# Design review of an antibody Fv against ribonuclease VapC

The target is VapC, a ribonuclease that serves as the toxin in prokaryotic toxin–antitoxin systems. Its binding site is a largely helical surface with adjoining loops, rich in acidic residues but also carrying arginines and aromatic side chains.

Target sequence: MRFVDANVFIYVLVGSPREDYETARRILRRIEGGEEAITSTAILQEVIDWLEYNGRRREVGDFLKAVNSYLTLRKASPTWEDMLSALDRMEEADLDYVDALTLQIMAREGVEEIYSNDRDFDRVPGVRRIWR

Starting Fv: VH: QVQLQQSDAELVKPGASVKISCKASGYIGIRERIHWVKQKPEQGLEWIGYINTKSGKTKYNEKFKGKATLTADKSSSTAYMQLNSLTSEDSAVYFCKMRENEYWGQGTTLTVSS VL: DIVMTQSQKFMSTSLGNRVSVTCKASQNIGRNVAWFQQKPGQSPKTLIYSASNRDSGVPDRFTGSGSGTDFTLTINNVQSEDLAEYFCQQYTPRTQTFGGGTKLEIK

Backbone model:
């Protein structure tokens, strides 16, 4: 099972660069086709924030409906303990808070692989980044 | 394609300040770090620090604290580095780079000369 | 600070040969190493990240290996366009530091 980072959704919403769009689209197609995956409500909030910031607020409902249609995509909610534990990960690995929270949720869910175009995850021990 | 476009070369006098820009295009605009690197001819590369363009968080190499100030303008996808109290030792080519090592700007040559 | 040492400042080789550029870290940095190429008057170009992963568009004749403290960039079938300076970089969470560079000359 693999965690799905925000940039997977965002590349599909943007449609460019072509290579990254096509990679992200292949990832989501595998999930639509029944690959089991997990994301978090914090990641989905990041995508919603991106839509609003870029003047695409009207698409928020359609985005959430699309995500809901991925039957094998689990959505984990951060716990209060996850939020506190993420602070240690921020400092230890010099990560942004959302990345640190993602790692904490992945650890809690026993997930070691992440779909992401963010190379910051390559320096995290025990995590394998997948961009294909 | 993601590109990092830096401002033009600068010729400045000792004691002045300069502000170098780095504009990202083709960039999706989420949780990105812009790093700055100094390169002098026939010398190595030195990491100056980074700025997170979303949060405004900065981190500096201790050597450059007080010399460099990193800022960003989210609305224009532009990062800035200000160098203060310039001396001839600040003459170098300065690069911005995005994420750890994925995209490099073209470099900005700074010449500090009387 | 983590010191990155490239013990060979210059290397000479012939077209078609295999060359290895080495880099040693002063402490264990796992796989947090990148390699980049810089030609005169140009910006650096990333070749390898995470010790062994090729950047997009980099020919497969460039390979990276190593972990911990000892890292190697290998260039197979050296081409004339490979005339450049090669740098390693560590990027552990605390700081980033660079090796001193290795200039590759082709005879």
């Amino acid at each position: 099972m693999r965690f799905v980072d925000a940039n997977v959704f965002i590349y599909v919403l943007v449609g460019s660069p072509r290579e990254d769009y096509e990679t992200a689209r292949r990832i989501l197609r595998r999930i639509e086709g029944g690959e089991e995956a997990i994301t978090s409500t914090a990641i989905l909030q990041e995508v919603i924030d991106w839509l609003e910031y870029n003047g695409r607020r009207r698409e928020v409902g359609d985005f959430l409906k699309a995500v809901n249609s991925y039957l094998t995509l689990r959505k984990a909610s951060p716990t209060w303990e996850d939020m506190l534990s993420a602070l240690d990960r921020m400092e230890e690995a010099d990560l942004d808070y959302v990345d640190a929270l993602t790692l904490q949720i992945m650890a809690r869910e026993g997930v070691e692989e992440i779909y992401s175009n963010d190379r910051d995850f390559d320096r995290v021990p025990g995590v394998r980044r997948i961009w294909r | 394609q993601v590109q990092l476009q830096q401002s033009d070369a600068e010729l400045v006098k000792p004691g002045a300040s300069v502000k170098i820009s780095c504009k990202a295009s083709g960039y999706i605009g989420i949780r990105e770090r812009i790093h700055w690197v100094k390169q002098k001819p026939e010398q190595g590369l030195e990491w100056i620090g980074y700025i997170n363009t979303k949060s405004g968080k900065t981190k500096y190499n201790e050597k450059f604290k007080g010399k460099a100030t990193l800022t960003a303008d989210k609305s224009s996808s532009t990062a800035y580095m200000q160098l203060n109290s310039l001396t001839s030792e600040d003459s170098a080519v300065y690069f911005c780079k995005m994420r750890e090592n994925e995209y490099w700007g073209q470099g900005t040559t700074l010449t500090v000369s009387s | 600070d983590i010191v990155m040492t490239q013990s060979q400042k210059f290397m000479s080789t012939s077209l078609g040969n295999r060359v290895s550029v080495t880099c040693k870290a002063s402490q264990n940095i796992g796989r947090n190493v990148a390699w980049f190429q810089q030609k005169p008057g140009q910006s650096p170009k990333t070749l390898i990240y995470s010790a062994s992963n090729r950047d997009s568009g980099v020919p497969d004749r460039f390979t990276g290996s190593g972990s911990g403290t000892d890292f190697t960039l290998t260039i197979n079938n050296v081409q004339s366009e490979d005339l450049a300076e090669y740098f390693c970089q560590q990027y552990t969470p605390r700081t980033q530091t660079f090796g001193g560079g290795t200039k590759l000359e082709i005879k």

All structures and binding changes described here are computational predictions, not experimental observations. Residues are numbered sequentially along each chain, not by an antibody scheme.

In the starting model, heavy-chain Arg31, Arg33, Lys54, Lys57 and Lys59 pair with target carboxylates, while both chains meet target Arg119. Each trial modifies the incumbent, the best design so far, and is compared with it.

## Trial 1: heavy-chain E100I

Put simply, heavy-chain E100I is predicted to make the Fv stick more tightly. The original CDR-H3 glutamate sits close to target Asp120, which is also negative. Isoleucine instead rests against target Asp120 and Arg123, so the gain plausibly comes from trading repulsion for packing. The substitution is carried forward.

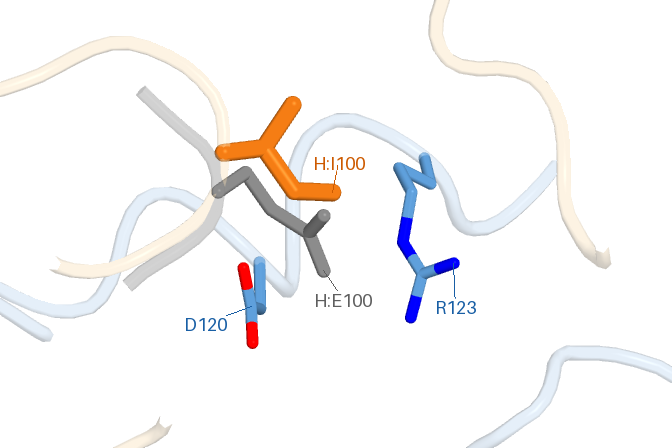
Heavy-chain E100I, with the old side chain in gray, the new one in orange, and target Asp120 and Arg123 in blue. Only one of the repeated predictions is pictured each time, with dashes for its possible hydrogen bonds; the text follows the consensus of the predictions, so the two can differ.

## Trial 2: heavy-chain R31T

Once heavy-chain R31T is made, the Fv is expected to grip far more loosely than the incumbent does. This CDR-H1 arginine forms salt bridges with target Asp5, Glu46 and Asp99 and lies against Val98. The variant cannot be placed reliably, but a short, neutral threonine is probably unable to satisfy that acidic cluster. Arginine stays.

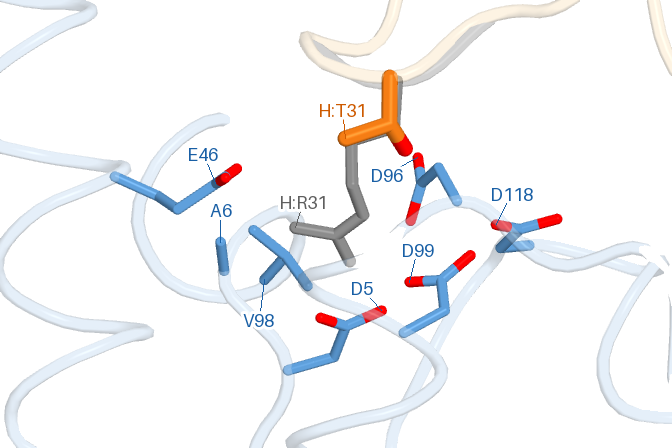
Heavy-chain R31T with target residues including Asp5, Glu46, Val98 and Asp99.

## Trial 3: light-chain Y49W

For the modelled complex, light-chain Y49W is a strongly affinity-reducing change. The framework tyrosine lies against target Arg119, whereas the tryptophan variant has no dependable binding geometry. The larger ring may not fit here, and the incumbent is unchanged.

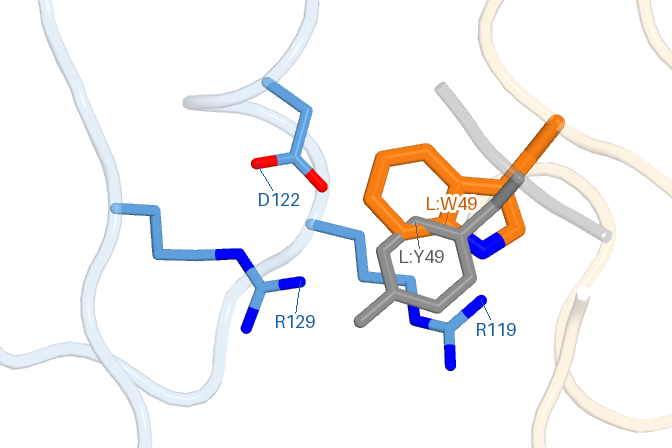
Light-chain Y49W with target Arg119, Asp122 and Arg129.

## Trial 4: heavy-chain R31Q and N101Q

It seems from the prediction that heavy-chain R31Q with N101Q binds much less strongly than the incumbent. Glutamine removes the charge behind the salt bridges of heavy-chain Arg31, while Asn101 in CDR-H3 only grazes target Arg119 before the change. The new contacts are uncertain. Losing arginine is the likelier cause, although the effects are not separated. Neither substitution is kept.

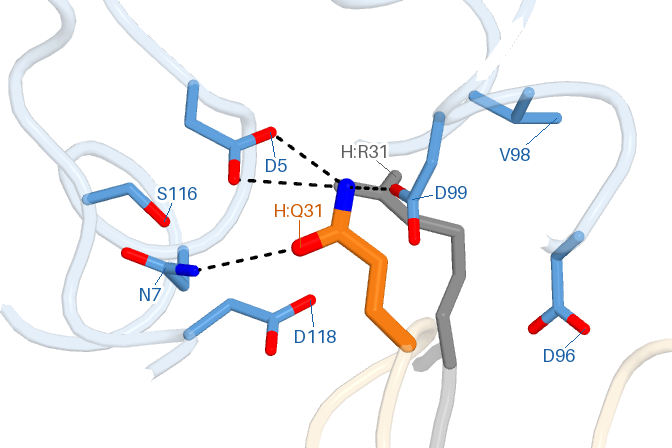
Heavy-chain R31Q with target residues including Asp5, Asp96 and Asp99.

## Trial 5: light-chain T92V

Introduced into the incumbent, light-chain T92V produces a predicted loss in binding. Valine replaces the hydroxyl of this CDR-L3 threonine with a methyl group. The threonine makes only marginal contact with target Arg123 and the variant's placement is unclear, so the contacts do not explain the loss. Threonine stays.

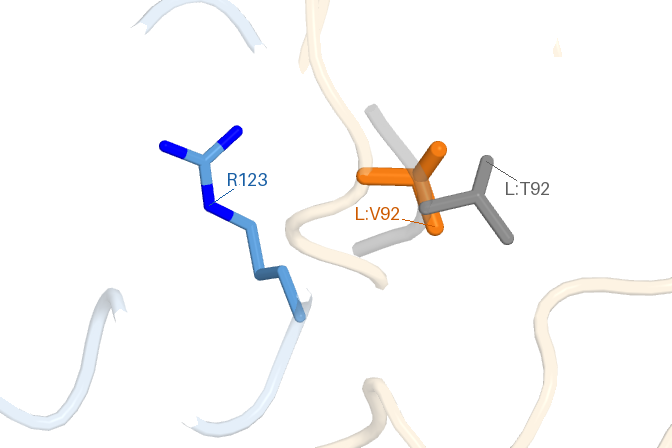
Light-chain T92V with target Arg123.

## Trial 6: heavy-chain R31Y and E102D

Heavy-chain R31Y and E102D together make the Fv stick far less tightly in the model. Tyrosine cannot replace the arginine's salt bridges, and aspartate shortens the CDR-H3 side chain that pairs with target Arg119. Either change could be responsible, and there is no trustworthy structure of the variant complex. Both are discarded.

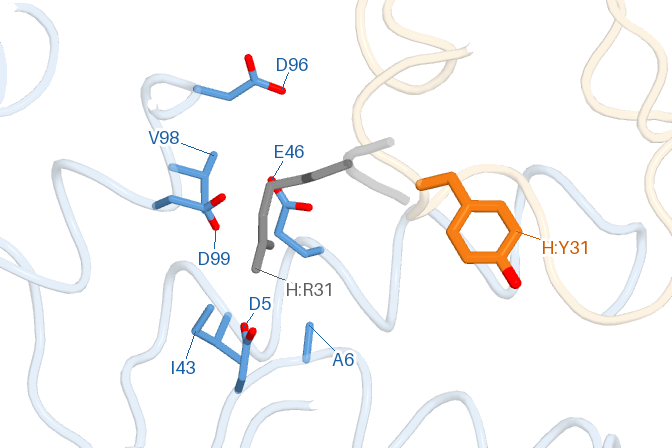
Heavy-chain R31Y with target residues including Asp5, Glu46, Asp96 and Asp99.

## Trial 7: light-chain R94V

With light-chain R94V in place, the Fv is expected to grip about as tightly as the incumbent does. Neither side chain at this CDR-L3 position contacts the target consistently, which may explain the tolerance. Elsewhere, heavy-chain Tyr27 gains contact with target Ile10 and Tyr11 as heavy-chain Ile28 leaves Ile10. The substitution is not adopted.

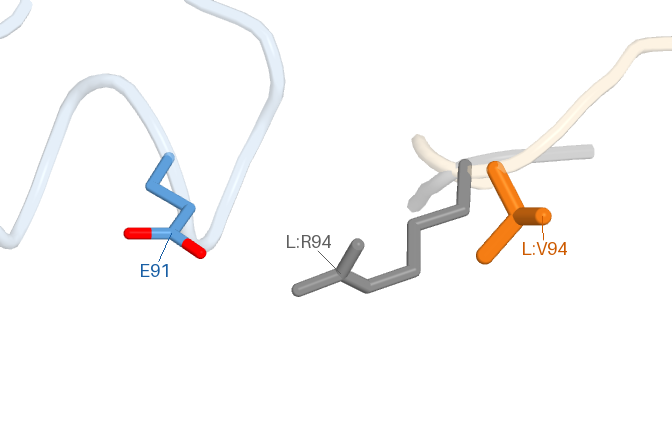
Light-chain R94V with target Glu91.

## Trial 8: light-chain D55S

In the computed complex, light-chain D55S reduces affinity. The CDR-L2 aspartate forms a salt bridge with target Arg119, which neutral serine cannot reproduce. That loss is a reasonable explanation, though the variant's own contacts are unresolved. Aspartate stays.

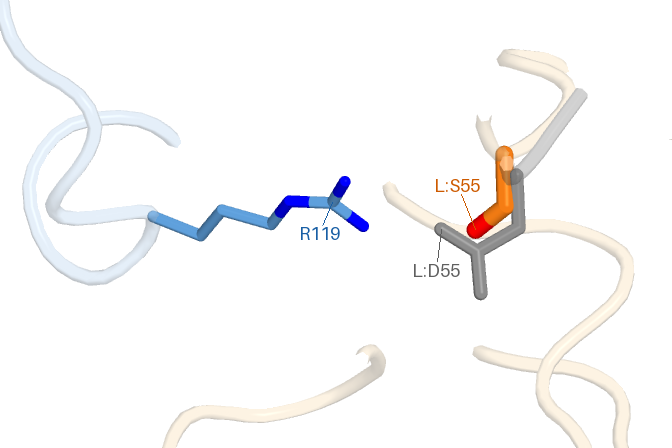
Light-chain D55S with target Arg119.

## Trial 9: heavy-chain K59T

The heavy-chain K59T variant appears, as modelled, to bind less strongly than the incumbent. The CDR-H2 lysine lies along target Asp94 and forms a salt bridge with it. How the variant sits is uncertain, but threonine lacks the reach and charge that this contact probably needs. Lysine is retained.

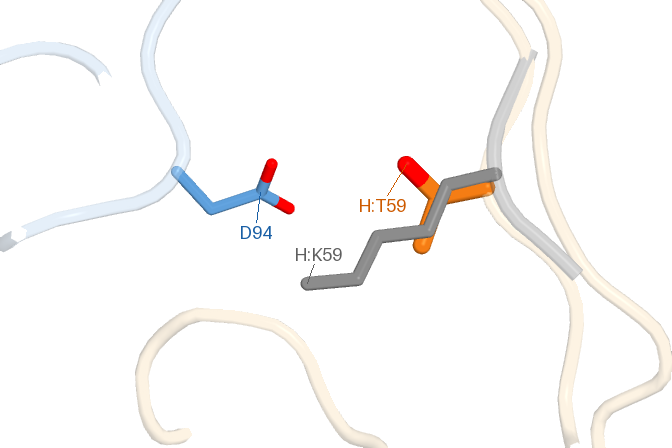
Heavy-chain K59T, laid onto the earlier design's pose, with target Asp94.

## Trial 10: light-chain N32V

Adding light-chain N32V to the incumbent produces a computed gain in binding. The CDR-L1 asparagine only brushes target Asp122 and Arg123, whereas valine settles against Arg123. A compact nonpolar group may suit this spot because arginine offers a hydrocarbon stem as well as a charged tip. Valine is carried forward alongside heavy-chain Ile100.

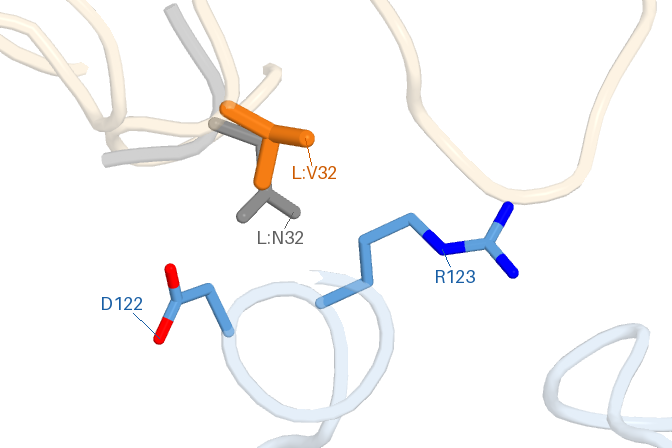
Light-chain N32V with target Asp122 and Arg123.

## Trial 11: light-chain V32P and Y49N

In short, light-chain V32P with Y49N is predicted to make the Fv stick more tightly. Proline shifts the packing at position 32 from target Arg123 to Asp122. Asparagine preserves the tyrosine's contact with target Arg119 and adds a hydrogen bond to Arg129.

Light-chain Tyr91 also gains a hydrogen bond to target Asp122, and light-chain Ser56 meets target Glu19. These additions may outweigh a new like-charge approach between light-chain Arg31 and target Arg128. Both substitutions are kept, though this trial alone cannot divide the credit.

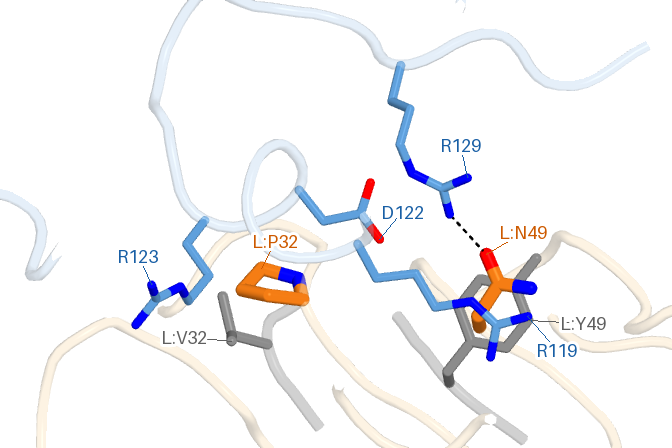
Light-chain Y49N and V32P with target Arg119, Asp122, Arg123 and Arg129.

## Trial 12: light-chain N49Y

Once light-chain N49Y restores the tyrosine, the predicted grip is looser than the incumbent's. Contact with target Arg119 survives, but the hydrogen bond to Arg129 disappears. Light-chain Ser50 replaces Pro32 against target Asp122, and light-chain Ser56 leaves target Glu19. This reversal isolates a benefit of asparagine when proline is present, perhaps from its smaller size and polar amide. Asparagine stays.

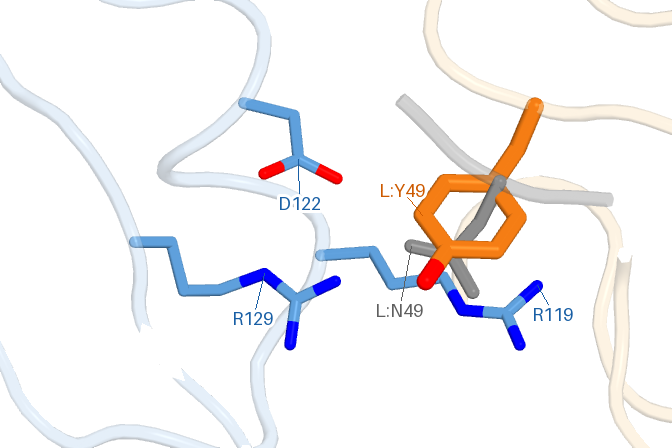
Light-chain N49Y with target Arg119, Asp122 and Arg129.

## Trial 13: light-chain S50N, D55G and Y91R

For the bound Fv, light-chain S50N, D55G and Y91R together sharply reduce predicted affinity. In the incumbent, Ser50 in CDR-L2 skims target Asp122, and light-chain Asp55 pairs with target Arg119. Tyr91 in CDR-L3 hydrogen-bonds to target Asp122 and lies against Arg123.

The variant has no reliable placement. Glycine forfeits a salt bridge, and the new arginine may be repelled by target Arg123, but no single substitution can be blamed. None is kept.

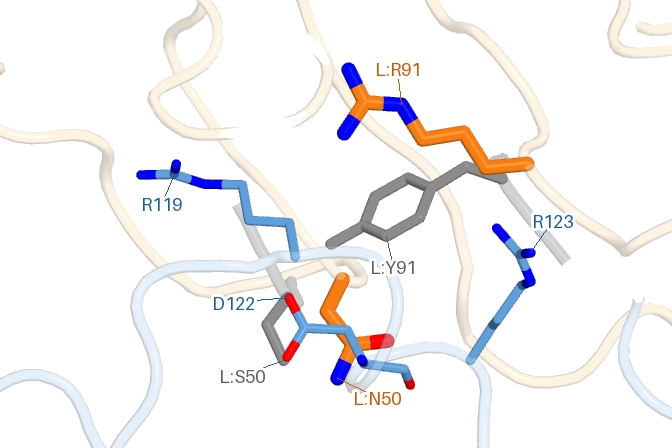
Light-chain Y91R and S50N with target Arg119, Asp122 and Arg123.

## Trial 14: heavy-chain N52L

The prediction suggests that heavy-chain N52L binds less strongly than the incumbent. The CDR-H2 asparagine hydrogen-bonds to target Asp96, which leucine scarcely contacts. The salt bridge from heavy-chain Lys57 to target Asp94 is also lost. This acidic loop seems to prefer a polar partner here, and asparagine stays.

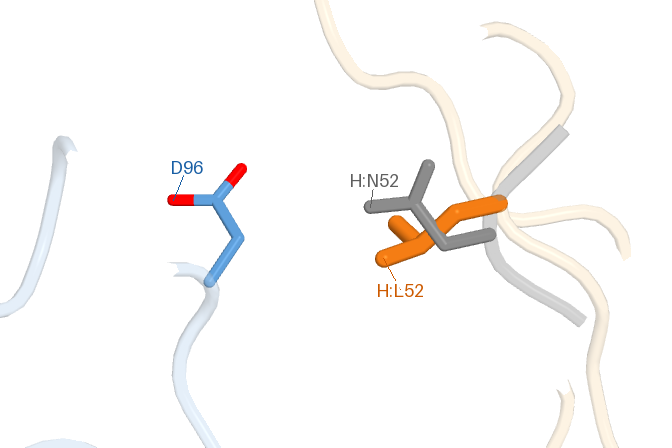
Heavy-chain N52L with target Asp96.

## Trial 15: heavy-chain G29L and N101G, light-chain Q96R

Introduced together into the incumbent, heavy-chain G29L and N101G and light-chain Q96R produce a large predicted gain in binding. Heavy-chain Asn101 only grazes target Arg119, whereas glycine makes a backbone-to-backbone hydrogen bond with target Asn117, possibly because it lets CDR-H3 approach more closely. Light-chain Gln96 in CDR-L3 has no lasting contact, but arginine forms a salt bridge with target Asp94, despite lying near target Arg123.

In CDR-H1, Gly29 lightly touches target Trp50, and leucine finds no steady partner. Its neighbours rearrange: heavy-chain Tyr27 meets target Trp50, heavy-chain Ile28 gains a backbone hydrogen bond to target Asn54, and heavy-chain Ile30 moves from target Ile10 and Glu46 to Tyr53. All the substitutions are carried forward, with their individual contributions unknown.

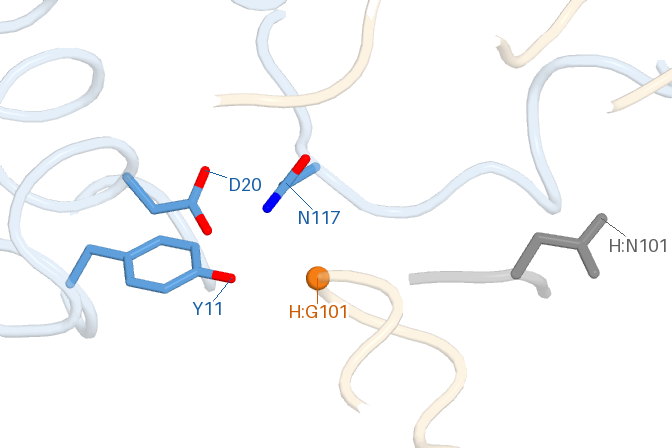
Heavy-chain N101G, with the old binder laid onto the new pose, and target Tyr11, Asp20 and Asn117.

## Trial 16: heavy-chain Y103D

Put simply, heavy-chain Y103D is predicted to make the Fv stick far less tightly. The CDR-H3 tyrosine hydrogen-bonds to target Tyr11 and Asp20 and rests against Tyr11 and Pro17. Aspartate keeps only a faint contact with target Pro17 and may be repelled by Asp20. Contacts gained elsewhere do not compensate, so tyrosine stays.

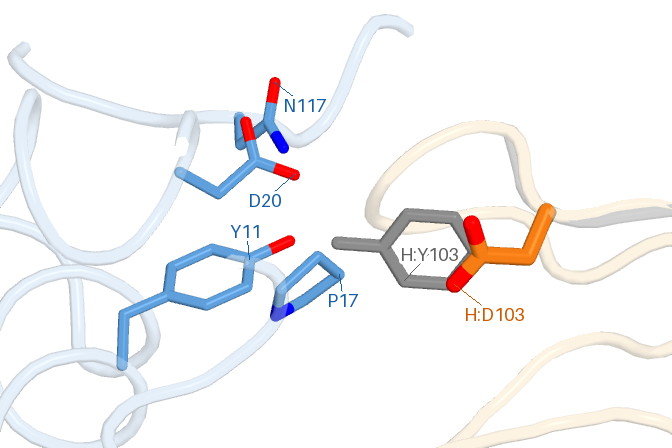
Heavy-chain Y103D with target Tyr11, Pro17, Asp20 and Asn117.

## The resulting design

The best design overall comes from trial 15. Relative to the start, it carries heavy-chain G29L, E100I and N101G and light-chain N32P, Y49N and Q96R. It is predicted to bind far better than the starting Fv, and its interface is modelled with confidence.

Final Fv: VH: QVQLQQSDAELVKPGASVKISCKASGYILIRERIHWVKQKPEQGLEWIGYINTKSGKTKYNEKFKGKATLTADKSSSTAYMQLNSLTSEDSAVYFCKMRIGEYWGQGTTLTVSS VL: DIVMTQSQKFMSTSLGNRVSVTCKASQNIGRPVAWFQQKPGQSPKTLINSASNRDSGVPDRFTGSGSGTDFTLTINNVQSEDLAEYFCQQYTPRTRTFGGGTKLEIK

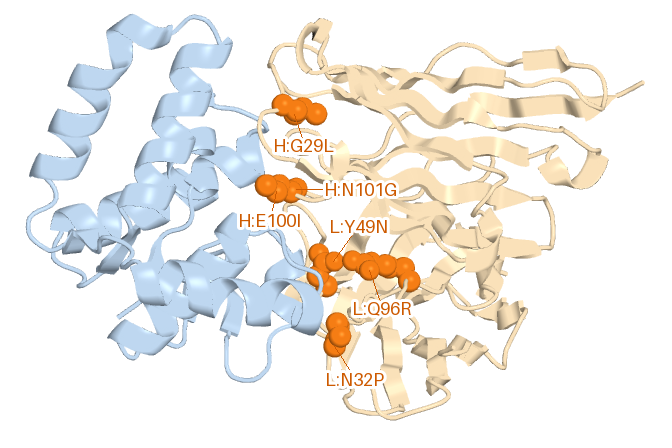
The whole final complex, with the target in pale blue, the Fv in pale orange and the side chains that differ from the start as orange spheres.

## What VapC wants from a binder

The predictions favor long, positive side chains facing the acidic surface. In the final model, heavy-chain Arg31 pairs with target Glu46, Asp96 and Asp99, while heavy-chain Lys59 and light-chain Arg96 pair with target Asp94. Heavy-chain Asn52 supplies a polar partner for target Asp96. Heavy-chain Arg33 and Arg99 add salt bridges, though neither is tested.

Around target Arg119, the preference turns to acids at light-chain 55 and probably heavy-chain 102, with asparagine favored over an aromatic ring at light-chain 49. Nonpolar residues suit light-chain 32 and heavy-chain 100, although their contacts shift: Ile100 ends up against target Asn7, Tyr11, Asn117 and Asp118. Tyrosine provides both packing and hydrogen bonding at heavy-chain 103 and light-chain 91. Support for the latter, as for heavy-chain Gly101 and light-chain Arg96, comes only from combined substitutions.

The predictions argue against neutralizing the established salt bridges, placing acids at heavy-chain 100 or 103, enlarging light-chain 49, or making heavy-chain Asn52 or light-chain Thr92 nonpolar.